Client: The target is the chaperone NapD from Cellvibrio: MQSKIIATELLNAPPTHLHIASFIAHVRPEKMAALKVWLTDLQQMEIHAENEQGKLVLVTESNNEQQILHLLDELRAQAGVLNAALVYHEQIDLDELAAEEQL

The starting nanobody, numbered sequentially along its chain, is: EVQLLESGGGEVQPGGSLRLSCAASGFTISSYFMHWYRQAPGKQREWVSTIDPDGDTEYASSVKGRFTISRDNAKNTLYLQMSSLRAEDTAVYYCAKIKYSPGGRPSGLYWGQGTLVTVKP

Consultant: Every structure and outcome discussed here is a computed prediction, not a measurement.

Client: What happens with S31→G, F33→Y and Y100→N in the binder?

Consultant: Together they are predicted to impair binding severely. In the parent sequence, S31 hydrogen-bonds to target E46, F33 rests against target L18 and E61 through N63, and Y100 contacts target I20, V59 and E61. The candidate cannot be placed reliably, so its contacts are unknown.

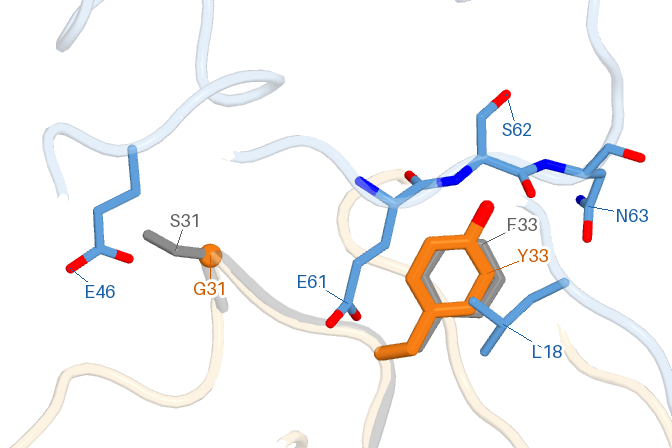
F33→Y and S31→G overlaid on the parent pose near target L18, E46 and E61, with old side chains gray, new ones orange and target residues blue. These views use one predicted model apiece and draw its polar contacts as dashes; the discussion ignores those that don't recur across predictions.

Client: And Y32→K, E58→Y and P106→L?

Consultant: They are predicted to be strongly deleterious. Originally, Y32 hydrogen-bonds to target E46, E58 touches target P15, and P106 nestles against target I20, Y88 and I92. Losing proline's rigidity may unsettle CDR3, but no dependable structure emerges to show it.

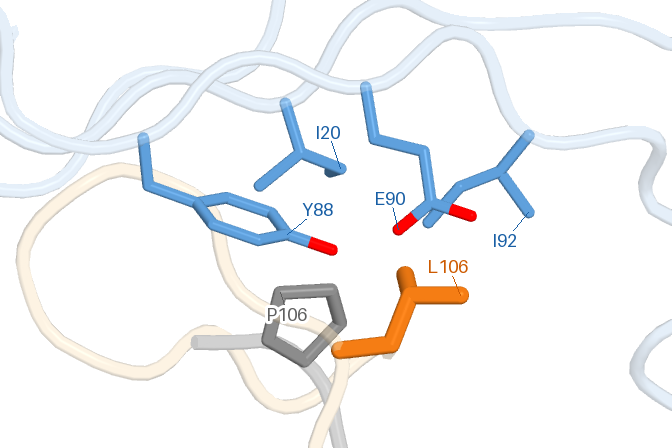
P106→L overlaid on the parent pose beside target I20, Y88 and I92.

Client: What about Y59→F, I98→T and G104→R?

Consultant: These are predicted to destabilize the complex greatly. Binder Y59 has no steady contact, but I98 meets target L18, I20 and L97, and the G104 backbone hydrogen-bonds to target S22. Threonine may weaken hydrophobic packing, or arginine may crowd the target strands.

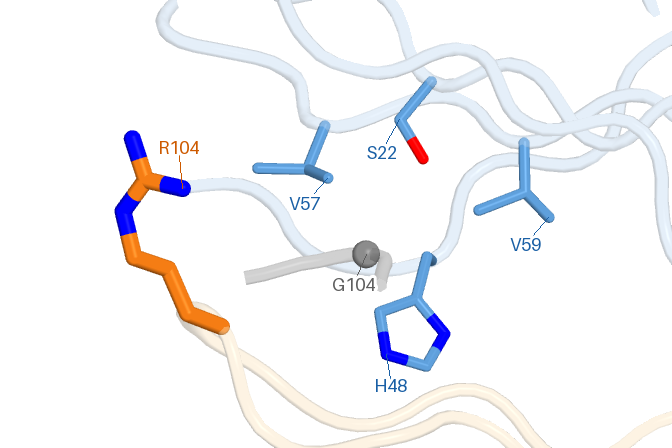
G104→R overlaid on the parent pose near target S22, H48, V57 and V59.

Client: How does G104→A fare?

Consultant: It is predicted to improve binding. Alanine keeps the backbone hydrogen bond to target S22 and adds contact with target H48, suggesting that its methyl group fills a small gap. The gain comes despite binder I98 and L109 losing packing against target I20 and E101, respectively. This candidate becomes the parent sequence.

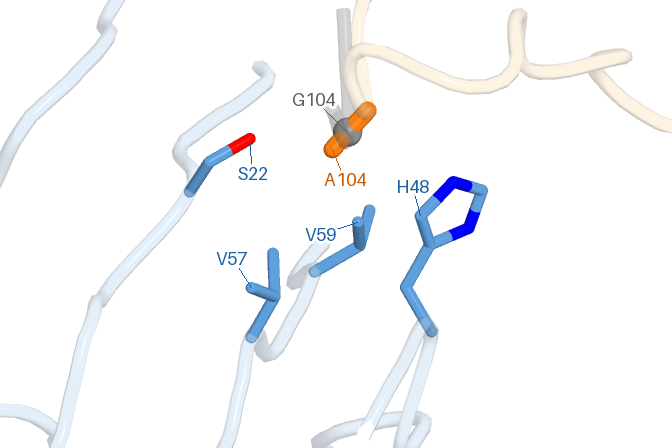
G104→A beside target S22, H48, V57 and V59.

Client: What does F33→P do?

Consultant: It is predicted to impair binding sharply, leaving no credible docking. In CDR1, F33 lies against target L18, E61, S62 and N63, with a backbone hydrogen bond to that E61. Proline lacks both the aromatic ring and an amide hydrogen, so it could disrupt packing and bonding together.

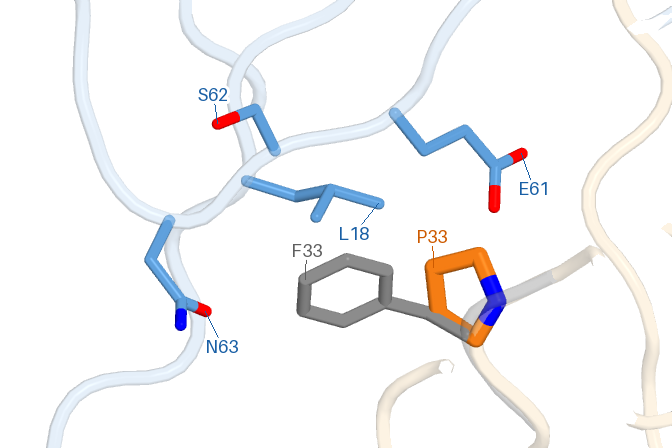
F33→P overlaid on the parent pose near target L18, E61, S62 and N63.

Client: And F33→Y with R105→L and L109→R?

Consultant: The set is predicted to be highly deleterious. Besides altering F33, it replaces R105, which leans on target Y88, and L109, which meets target L97 and A98. Arginine plausibly suits that hydrophobic helix patch poorly, though no edit is isolated.

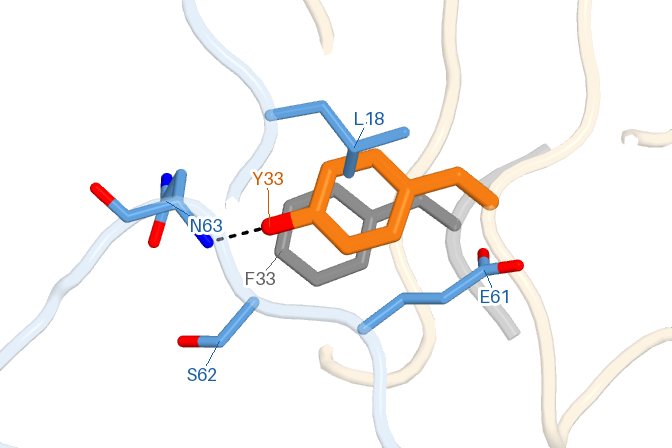
F33→Y beside target L18, E61, S62 and N63.

Client: What about G108→F?

Consultant: It is predicted to destabilize the complex markedly. Binder G108 only grazes target L97 and E101, and the candidate's placement is uncertain. CDR3 may need glycine's backbone freedom here, or lack room for a ring.

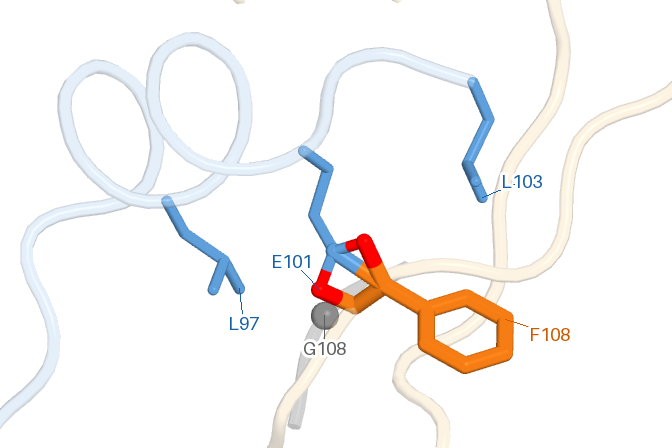
G108→F near target L97, E101 and L103.

Client: How do S31→T, A104→G and L109→F compare?

Consultant: They are predicted to be neutral overall. T31 turns a glancing contact with target Q43 into packing against target Q43 and M45. F109 keeps leucine's contacts, reaches target L94 and makes a backbone hydrogen bond to target E101. G104 gives up target H48, so gains and losses may cancel. The parent sequence stays.

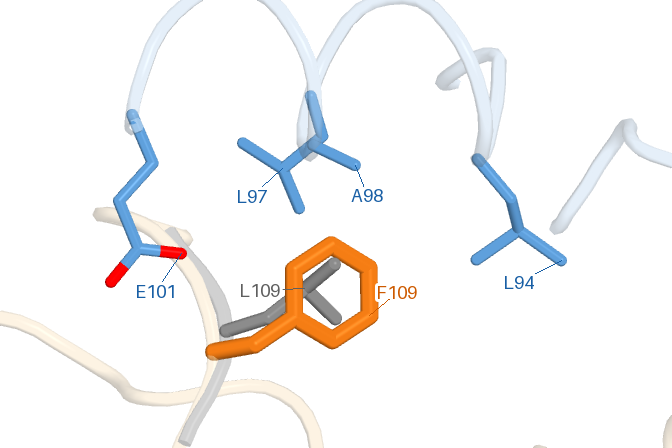
L109→F against target L94, L97, A98 and E101.

Client: What of S30→N, H35→V and D52→L?

Consultant: They are predicted to impair binding greatly. Binder S30 merely brushes target Q43, whereas H35 sits against target L94 and D52 hydrogen-bonds to target N63. Leucine's side chain cannot make that bond, and valine may fall short of the helix.

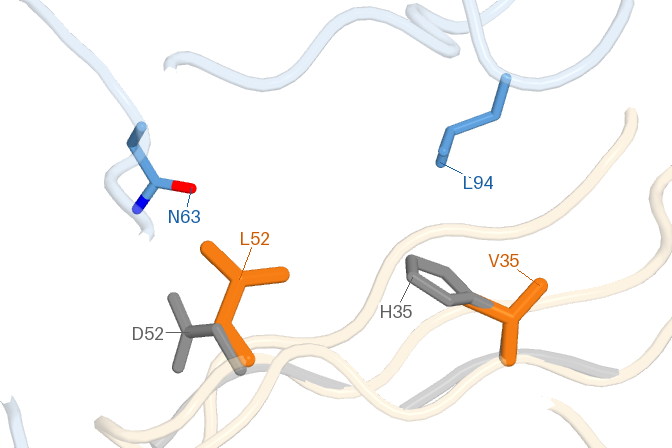
D52→L and H35→V overlaid on the parent pose near target N63 and L94.

Client: And Y100→L?

Consultant: It is predicted to be neutral, and is not carried forward. Tyrosine covers target I20, V59 and E61, hydrogen-bonding to the last; leucine instead meets target H48 and V59. That hydrogen bond appears dispensable if hydrophobic contact remains.

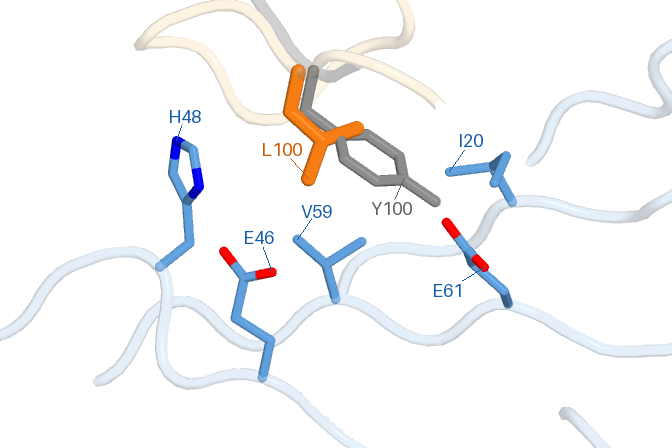
Y100→L near target I20, H48, V59 and E61.

Client: What happens with S30→H, I98→M and A104→I?

Consultant: They are predicted to be severely deleterious. Binder S30 is peripheral, I98 touches target L18, and A104 fits against target H48. Branched isoleucine may overfill the space alanine occupies, but without a trustworthy structure the cause remains open.

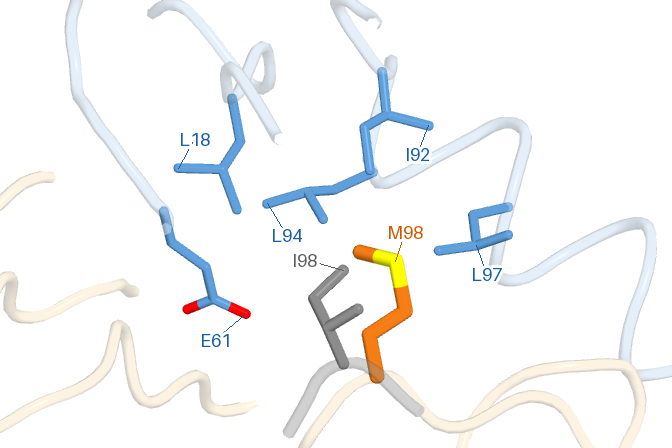
I98→M overlaid on the parent pose near target L18, I92, L94 and L97.

Client: And S30→H, P53→S and L109→W?

Consultant: This combination is predicted to destabilize the complex greatly. Binder S30 and P53 scarcely reach target Q43, so their contacts explain little. Tryptophan might be too bulky where L109 meets target L97 and A98.

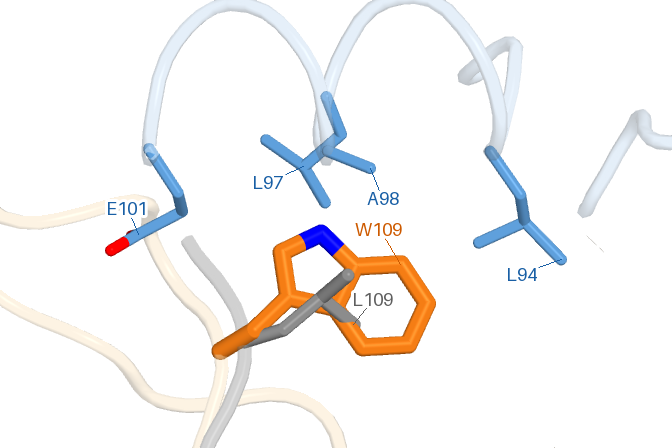
L109→W overlaid on the parent pose beside target L94, L97, A98 and E101.

Client: What does Y100→N do alone?

Consultant: It is predicted to impair binding severely, with no reliable bound arrangement. Since leucine is tolerated, short, polar asparagine probably fails to cover the hydrophobic surface around target V59. This edit could also account for the first candidate's result, without clearing its companions.

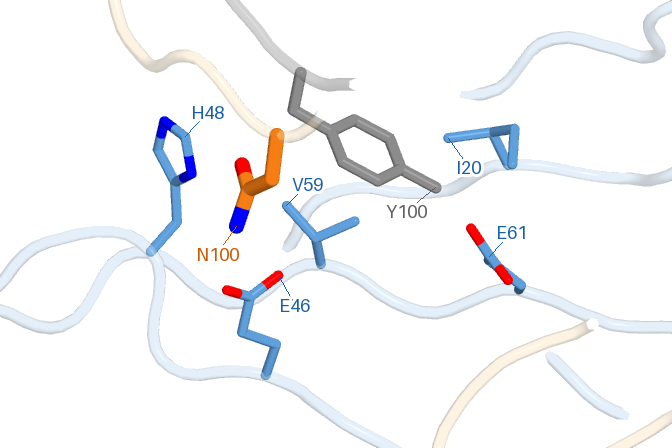
Y100→N overlaid on the parent pose near target I20, H48, V59 and E61.

Client: How about I98→M, A104→H and P106→I?

Consultant: They are predicted to be strongly deleterious. The original CDR3 residues meet target L18, H48 and the patch around I20, respectively. Enlarging all three may keep the loop from seating on the strands, though their effects cannot be separated.

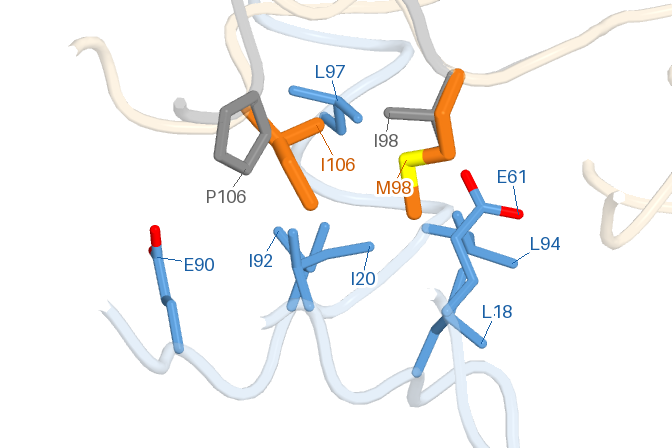
P106→I and I98→M overlaid on the parent pose near target L18, I20 and I92.

Client: And L109→Y?

Consultant: It is predicted to destabilize the complex sharply. Leucine lies against target L97 and A98, while the candidate has no convincing placement. Phenylalanine is tolerated here, albeit alongside other edits, so tyrosine's hydroxyl may be unwelcome against this nonpolar surface.

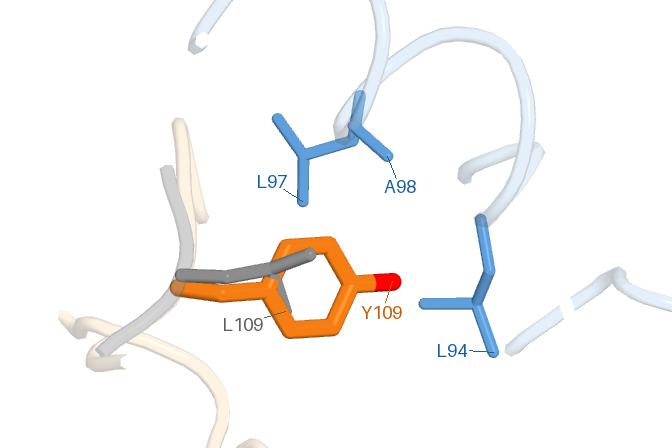
L109→Y overlaid on the parent pose beside target L94, L97 and A98.

Client: What about Y32→H, K99→R and G103→D?

Consultant: Together they are predicted to be beneficial. R99 forms a salt bridge with target E101, where lysine has no steady contact. H32 stays against target E46 but loses tyrosine's hydrogen bond, and binder position 103 makes no lasting contact either way. The salt bridge is a plausible explanation, although no candidate isolates it. All three edits enter the parent sequence.

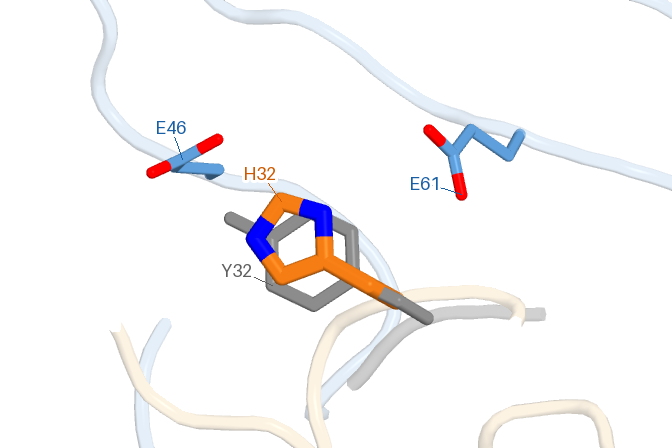
Y32→H near target E46 and E61.

Client: How do P53→R, R105→N and G108→E fare?

Consultant: They are predicted to impair binding greatly. R53 gains contact with target Q44 and a hydrogen bond to the target E61 backbone, but N105 only skims target Y88, and E108 brings negative charge close to target E101. The R99 salt bridge disappears, as do the backbone bonds from binder S101 and P102 to target H48, although P102 now rests against it. Charge repulsion may be displacing CDR3.

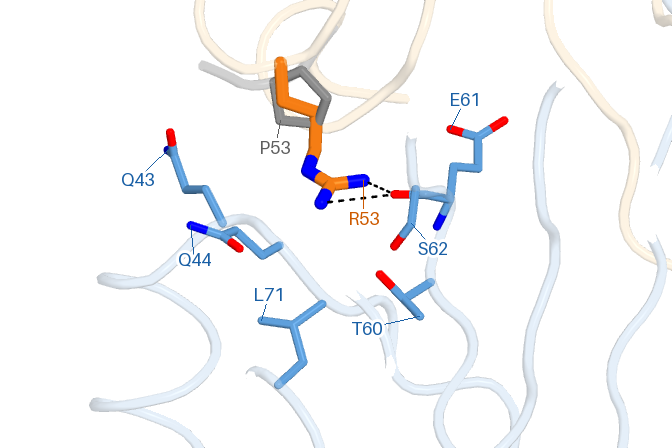
P53→R near target Q43, Q44 and E61.

Client: And P102→T, R105→E and G108→L?

Consultant: These are predicted to be highly deleterious. In the parent sequence, the P102 backbone bonds to target H48, R105 meets target Y88, and G108 skirts the target helix. Replacing both proline and glycine could reshape the loop, but the new contacts are unresolved.

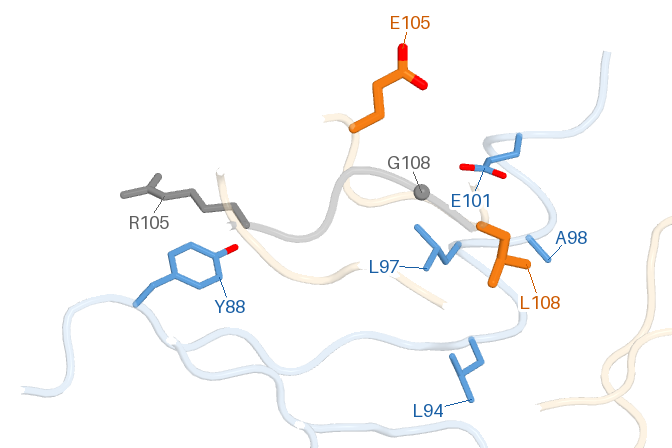
G108→L and R105→E overlaid on the parent pose near target Y88, L97 and E101.

Client: Which design is best overall?

Consultant: The one carrying Y32→H, K99→R, G103→D and G104→A. These edits are predicted to improve binding greatly over the start, with moderate confidence in the modelled interface. Its sequence is: EVQLLESGGGEVQPGGSLRLSCAASGFTISSHFMHWYRQAPGKQREWVSTIDPDGDTEYASSVKGRFTISRDNAKNTLYLQMSSLRAEDTAVYYCAKIRYSPDARPSGLYWGQGTLVTVKP

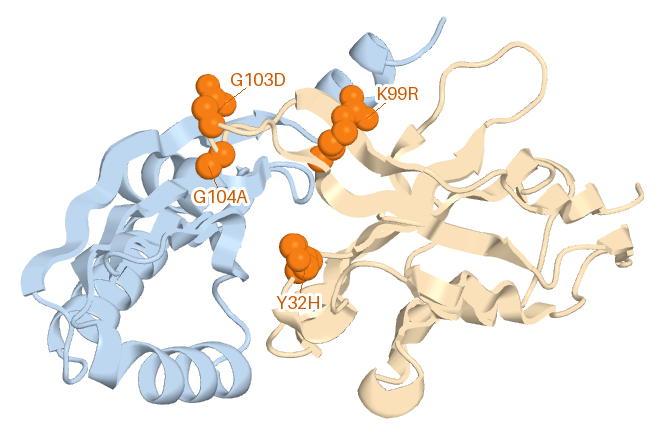
The final complex, with the target pale blue, the binder pale orange and side chains that differ from the start as orange spheres.

Client: What does this target want from a binder?

Consultant: Against the target's strands, the predictions favor keeping binder F33 and P106, with tyrosine or leucine at 100 and a small alanine at 104. CDR3 backbone hydrogen bonds to target S22 and H48 accompany that packing, while binder R105 meets target Y88, and binder D52 and D54 bond to target N63 and Q44.

Along the target helix from L94 to E101, they favor keeping binder H35, Y37, W111 and a nonpolar side chain such as leucine at 109. Arginine at 99 appears to complement target E101.

They disfavor proline at binder position 33, asparagine at 100, phenylalanine at 108 and tyrosine at 109. Bulky residues at 104 and negative charge at 108 also look worth avoiding, though that evidence comes only from combined edits.